# Mutating a minibinder against a Mesorhizobium DUF6916 domain-containing protein

The target is a DUF6916 domain-containing protein from Mesorhizobium.

Target sequence: MASVSDFEQGQTFTIEAGGRQIPLELSAVKPIAASPRPGGGFSLLFKGPRDIALPQATYLFTGESGSHEIFIVPVAADATGRLYEAVFN

Starting binder: MSLKEIIEELIEIMKELLEELKNGNLDNVTYEDGNVFISIERVSFDDDDEDRFRALTYIYDDDGDQLRFLIAYLTGDDVTVYNDPNFFKQ

Predicted structure:
Amino acid sequence: MASVSDFEQGQTFTIEAGGRQIPLELSAVKPIAASPRPGGGFSLLFKGPRDIALPQATYLFTGESGSHEIFIVPVAADATGRLYEAVFN
Amino acid sequence: MSLKEIIEELIEIMKELLEELKNGNLDNVTYEDGNVFISIERVSFDDDDEDRFRALTYIYDDDGDQLRFLIAYLTGDDVTVYNDPNFFKQ
Repeated sequence: MASVSDFEQGQTFTIEAGGRQIPLELSAVKPIAASPRPGGGFSLLFKGPRDIALPQATYLFTGESGSHEIFIVPVAADATGRLYEAVFN
Repeated sequence: MSLKEIIEELIEIMKELLEELKNGNLDNVTYEDGNVFISIERVSFDDDDEDRFRALTYIYDDDGDQLRFLIAYLTGDDVTVYNDPNFFKQ
């Protein structure tokens, strides 16, 4: 089971989508301000390539220390990339 | 009640809560009624100054197990709702 301690800003993950290997960088780890869950929840913000628009879905994130299935949604885009959020409740 | 009808009703509640958050200059607001918990907080994903808010909706069954989890983003009058597939079972 994934926990906030499994994630550190700056980590790089790879997902496979549409037969492509896509790099995503974990740019932020933030607590959820109000959560009914004991211990609270947290969110992850990932940044990926500008030229690839990932739809909302659960992807297998593979990093240096293991793999996680993470549901992400697109939230923003800028000149350097596209941003996706995962919320762990 | 269908999932679509549930989401439409939740969106009305989210808009009322957002008004409460803005009128009170609050960092977040919460709502709880029956098996439903909603929280809204202000969020920023890039350096723009646009007001954006994220509403998280937790829906529980009668045994207290989480049945659904919805993630919504509110920008101006626009509301986008995502259903976390880990909680939508047939």

All structures and binding outcomes here are predicted from modeled interfaces, not measured.

## Mutant 1

Q: How does the binder fare with serine in place of Asn28 and tyrosine in place of Phe45?

A: It ranks lower, so the starting binder remains the reference. Tyr45 keeps the loop's packing against target Leu45, Val75 and Glu85 and adds a hydrogen bond to that glutamate. Losses may outweigh this: Ser28 gives up target Ala33, and binder Arg54 and Phe87 also lose packing.

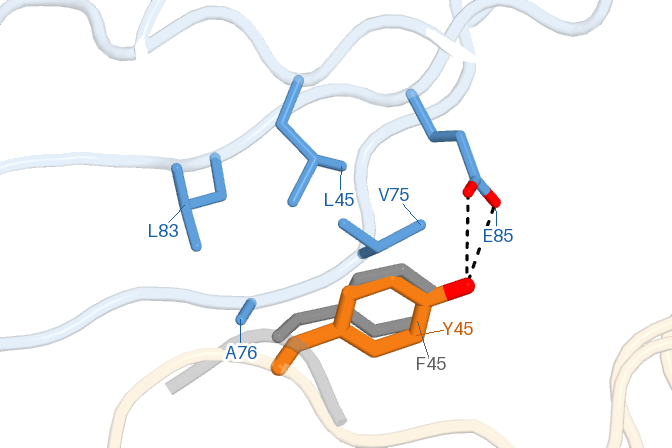
Tyrosine (orange) in place of Phe45 (gray), near target Leu45, Val75 and Glu85 (blue). Each close-up shows one of several predicted models, with close polar atoms joined by dashes; the description keeps to bonds found in a majority of the models.

## Mutant 2

Q: What follows from isoleucine in place of Asn83 and tyrosine in place of Phe87?

A: The mutant comes out ahead in the prediction and becomes the reference. Tyr87 still rests against target Asn89 and, now carrying a hydroxyl, hydrogen-bonds to it. Position 83 only grazes target Phe71 either way. The new bond is a plausible cause, though neither mutation is tested alone.

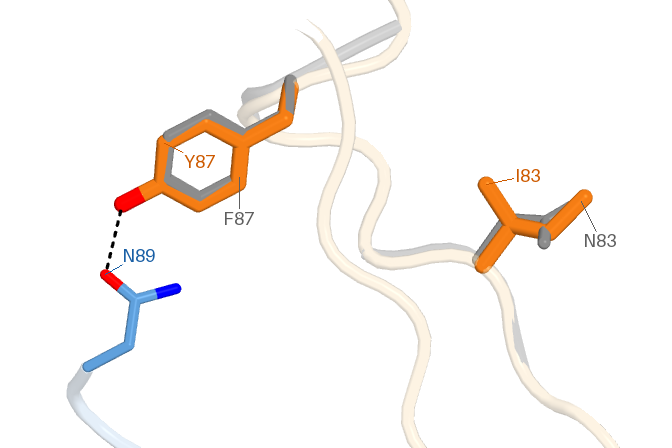
Tyrosine in place of Phe87 and isoleucine in place of Asn83, with target Asn89.

## Mutant 3

Q: What about phenylalanine in place of Glu41, methionine in place of Phe45 and tryptophan in place of Tyr82?

A: The calculation strongly disfavors them and cannot place the binder reliably. In the reference, Glu41 hydrogen-bonds to the backbone of target Ala33, which a phenylalanine side chain cannot do. The other mutations reshape packed aromatic residues, so any of the three could be responsible.

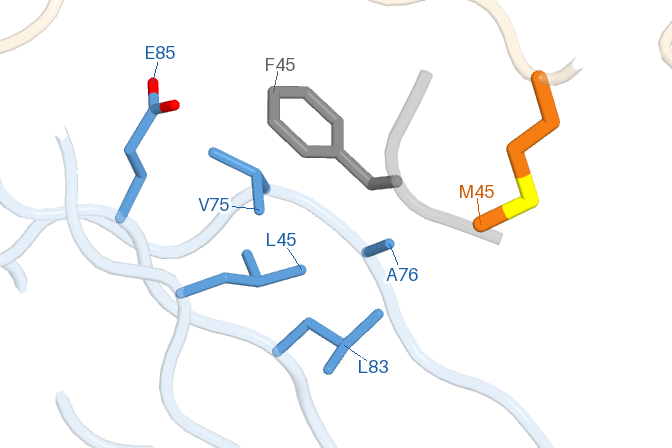
Methionine in place of Phe45, overlaid on the reference pose near target Leu45, Val75 and Glu85.

## Mutant 4

Q: How do glycine in place of Asn28, valine in place of Phe45 and phenylalanine in place of Leu56 fare?

A: They rank far lower, with no dependable bound structure. Valine may be too short to cover Phe45's patch, while phenylalanine may crowd target Ile32 and Val87, where Leu56 fits.

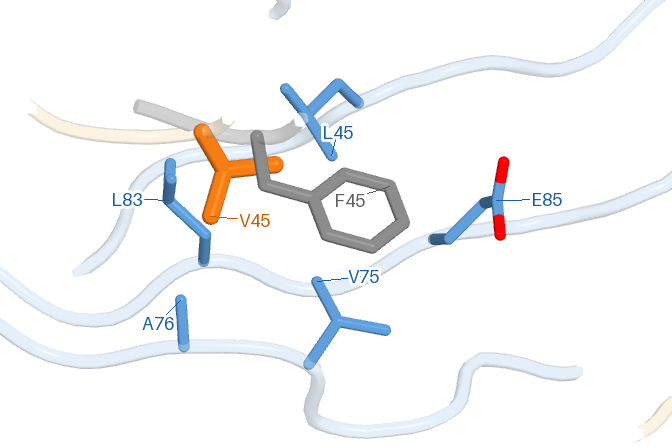
Valine in place of Phe45, with target Leu45, Val75 and Glu85.

## Mutant 5

Q: What happens with tyrosine in place of Phe45 and histidine in place of Asp84?

A: The ranking hardly moves, and the reference stays. His84 lies against target Phe71 as aspartate does. Tyr45 gains a hydrogen bond to target Glu85 while binder Arg54 loses packing there, possibly an even trade.

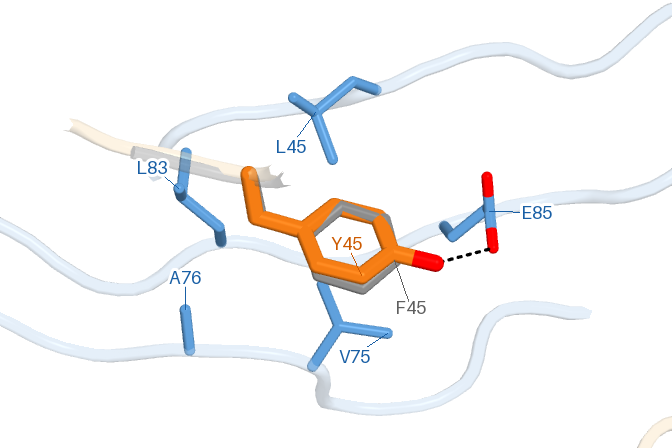
Tyrosine in place of Phe45, beside target Leu45, Val75 and Glu85.

## Mutant 6

Q: What comes of glutamine in place of Arg52 and leucine in place of Tyr73?

A: This is expected to be a weaker binder. Gln52 loses arginine's hydrogen bond to the backbone of target Val75. Leu73 still meets that valine but gives up target Val73 and the hydrogen bond to target Glu85. Both replacements are shorter, suggesting that reach matters here.

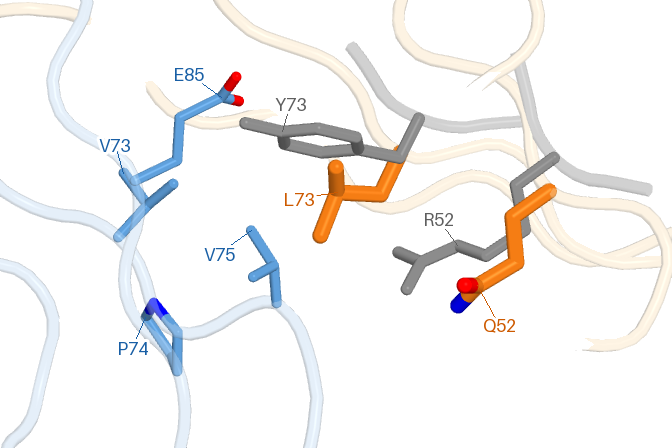
Leucine in place of Tyr73 and glutamine in place of Arg52, with target Val73, Val75 and Glu85.

## Mutant 7

Q: What about valine in place of Thr30, leucine in place of Gln66 and alanine in place of Asn86?

A: Together they are predicted to boost binding, and this mutant becomes the reference. Loop residue Gln66 only brushes target Asn89, whereas Leu66 settles against target Arg37, perhaps using arginine's hydrocarbon stem. Binder Tyr58 likewise trades the asparagine for the arginine, and binder Tyr73 and Tyr82 gain packing. Positions 30 and 86 make little or no contact, but indirect contributions remain possible.

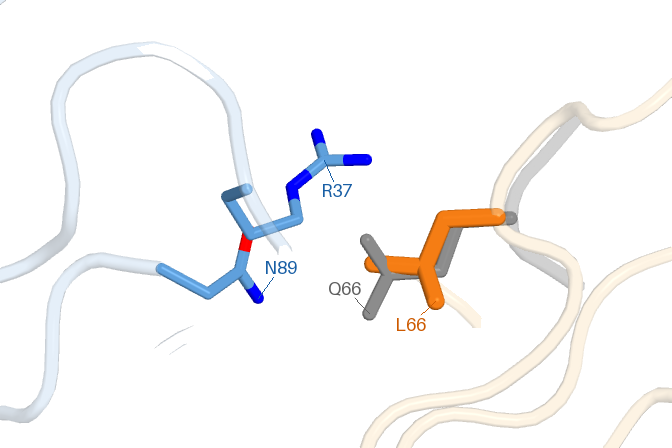
Leucine in place of Gln66, with target Arg37 and Asn89.

## Mutant 8

Q: How does the binder respond to valine in place of Asn28 and tyrosine in place of Phe45?

A: It ranks about level, and the reference is kept. Either residue at 28 merely skims target Ala33 and Ala34. Tyr45 hydrogen-bonds to target Glu85, but binder Ser39 and Tyr87 lose their hydrogen bonds, which may cancel any gain.

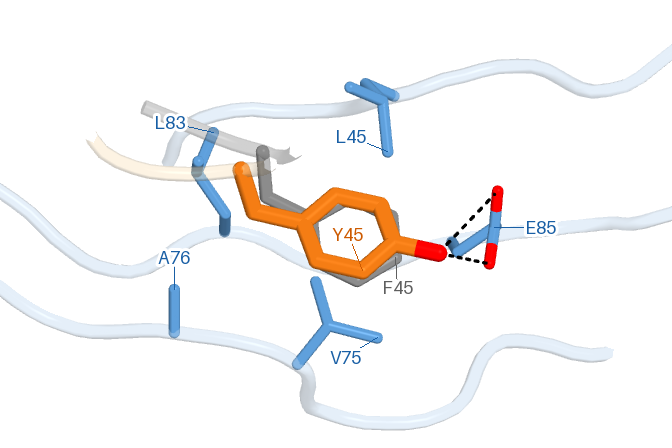
Tyrosine in place of Phe45, with target Leu45, Val75 and Glu85.

## Mutant 9

Q: What follows from valine in place of Thr57, glutamate in place of Asp78 and leucine in place of Tyr87?

A: The mutant falls far behind in the prediction. Leu87 loses both the packing and the hydrogen bond with target Asn89, and binder Tyr58 and Leu66 leave target Arg37. Binder positions 57 and 78 make no lasting contact before or after, though they could affect the fold.

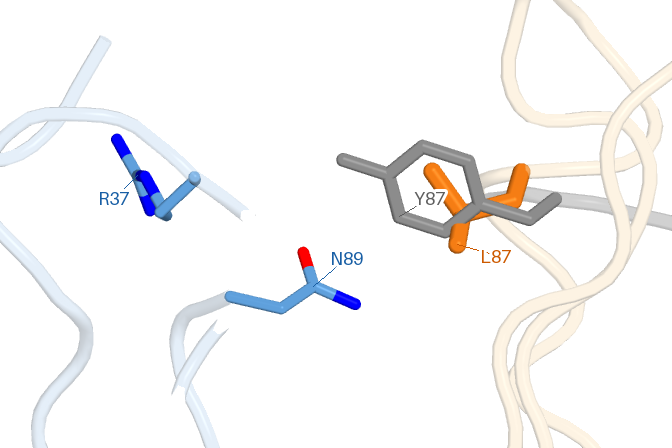
Leucine in place of Tyr87, with target Arg37 and Asn89.

## Mutant 10

Q: What happens with tyrosine in place of Phe45, phenylalanine in place of Tyr58 and isoleucine in place of Phe69?

A: Predicted binding diminishes sharply. Phe69 covers target Val87 and Asn89, whereas Ile69 scarcely reaches the valine. Phe58 picks up both but leaves target Arg37. Since Tyr45 is tolerated in other mutants, the two strand mutations are the likelier causes.

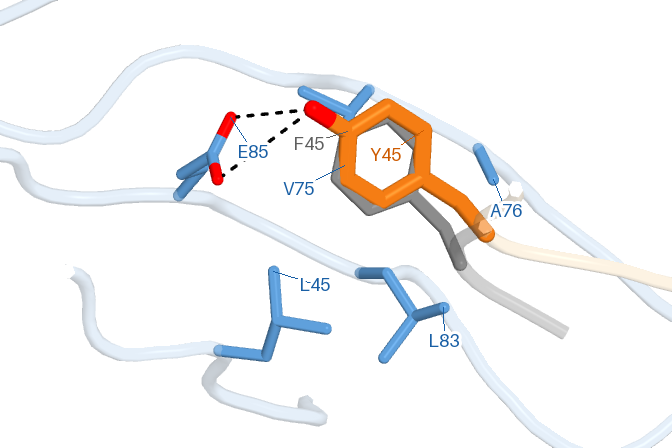
Tyrosine in place of Phe45, near target Leu45, Val75 and Glu85.

## Mutant 11

Q: What does phenylalanine do in place of both Leu66 and Pro85?

A: A much weaker binder is expected. Neither ring finds a steady partner, so these loop positions lose target Arg37 and Phe71, respectively. Binder Tyr87 also releases target Asn89. The extra bulk, or losing proline's rigidity, may rearrange the loops.

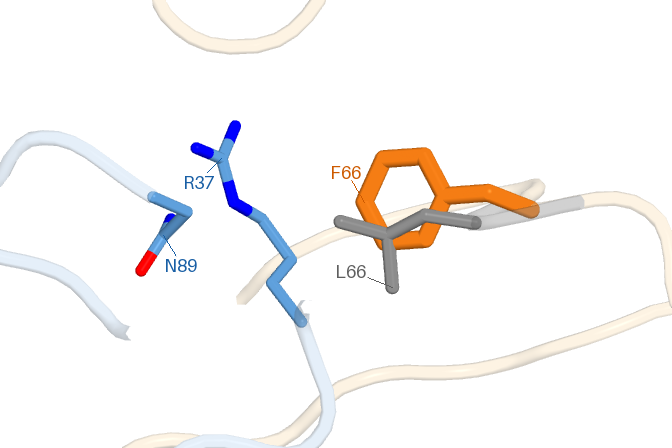
Phenylalanine in place of Leu66, with target Arg37 and Asn89.

## Mutant 12

Q: How do tyrosine in place of Phe45 and leucine in place of Ile59 fare?

A: The prediction is roughly a tie, leaving the reference unchanged. Neither residue at 59 steadily engages the target. Tyr45 again hydrogen-bonds to target Glu85, while the bond to target Asn89 passes from binder Tyr87 to Tyr58 and some packing is lost.

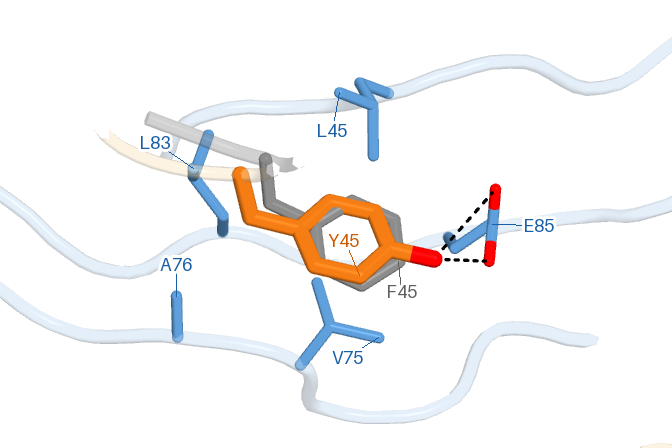
Tyrosine in place of Phe45, beside target Leu45, Val75 and Glu85.

## Mutant 13

Q: What about tryptophan in place of Phe37, histidine in place of Phe45 and glycine in place of Ile71?

A: They rank much lower. Trp37 spreads from target Pro36 onto Ala34 and Ser35. However, His45 abandons phenylalanine's patch and only grazes target Lys30, while Gly71 has no side chain to meet target Phe71 and Val87. Lost hydrophobic packing probably dominates.

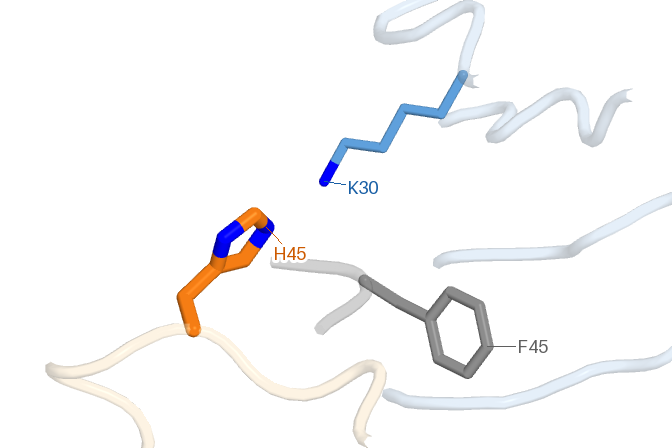
Histidine in place of Phe45, with target Lys30 and the reference binder overlaid on the new pose.

## Mutant 14

Q: What comes of tyrosine in place of Phe45, aspartate in place of Arg54 and phenylalanine in place of Tyr87?

A: The mutant is heavily disfavored by the calculation, and its placement is uncertain. Arg54 forms a salt bridge with target Glu85, so aspartate plausibly turns attraction into repulsion. Phe87 also lacks a hydroxyl to offer target Asn89.

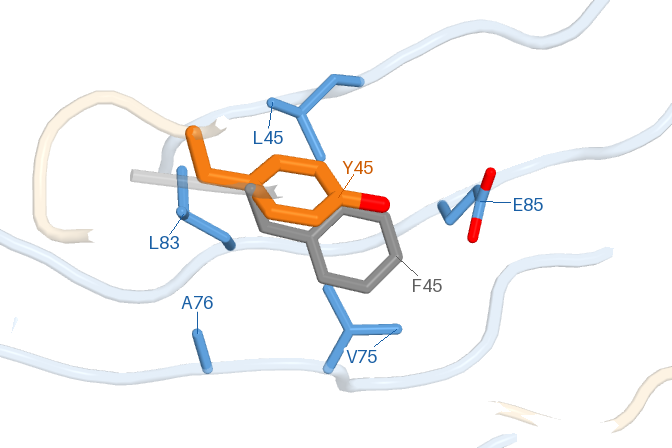
Tyrosine in place of Phe45, with target Leu45, Val75 and Glu85.

## Mutant 15

Q: What happens with asparagine in place of Asp46, aspartate in place of Arg54 and glutamate in place of Tyr82?

A: The mutant comes out far behind in the prediction, without a trustworthy complex. Asn46 removes a negative charge near target Asp78. Any benefit is probably swamped by losing the Arg54 salt bridge and putting a charge where Tyr82 covers target Gln56, Phe71 and Val73.

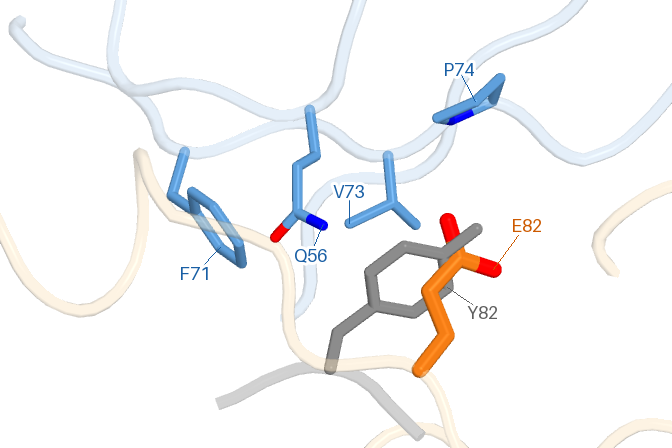
Glutamate in place of Tyr82, overlaid on the reference pose near target Gln56, Phe71 and Val73.

## Mutant 16

Q: What follows from methionine in place of Asn28 and leucine in place of Phe69?

A: The pair is predicted to diminish binding. Met28 sits more fully against target Ala33 and Ala34, but Leu69 loses target Val87, keeping only Asn89. As in mutant 10, a ring may be needed to span both.

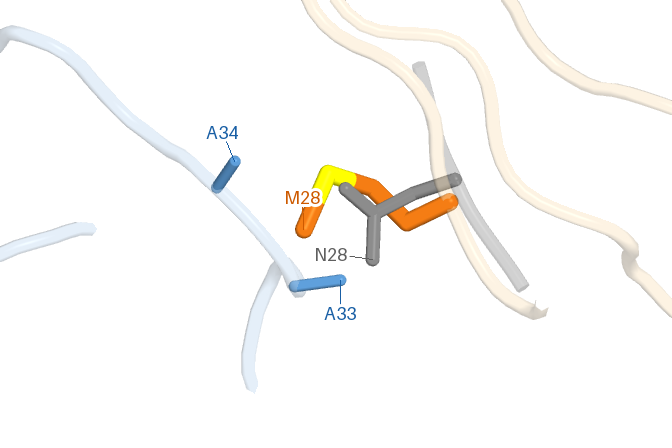
Methionine in place of Asn28, with target Ala33 and Ala34.

## What the target wants

The best design is mutant 7, which ranks above the start and carries Val30, Leu66, Ile83, Ala86 and Tyr87.

Final sequence: MSLKEIIEELIEIMKELLEELKNGNLDNVVYEDGNVFISIERVSFDDDDEDRFRALTYIYDDDGDLLRFLIAYLTGDDVTVYIDPAYFKQ

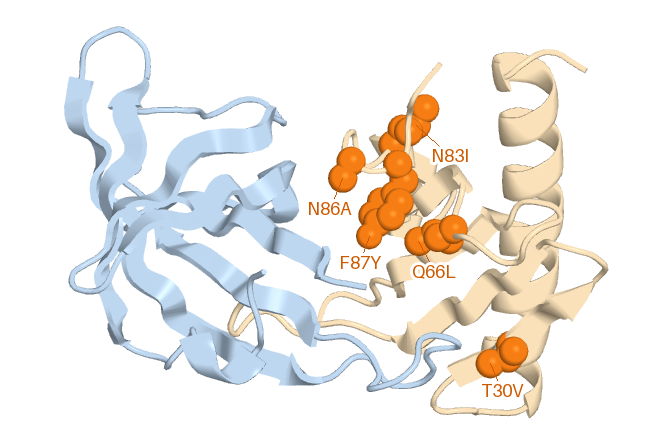
The final complex, with the target pale blue, the binder pale orange and side chains that differ from the start as orange spheres.

Because mutations come in groups, preferences at single positions are inferences. Over the target's strands, the predictions favor hydrophobic cover: binder Phe45 on target Leu45 and Val75, binder Leu56, Phe69 and Ile71 around target Val87, and binder Tyr82 on target Phe71 and Val73. Tyrosine at 45 appears tolerated, without clear benefit.

They also favor specific polar partners: binder Arg54 and Tyr73 for target Glu85, binder Arg52 for the backbone of target Val75, and binder Tyr87 for target Asn89. Along the target's Ala33 to Arg37 loop, the favored binder hydrogen-bonds through Ser39 and Glu41 and packs through Phe37, Tyr58 and Leu66.

The predictions disfavor binders with acidic residues at 54 or 82, smaller side chains at 45, 69, 71, 73 or 87, or phenylalanine at both 66 and 85.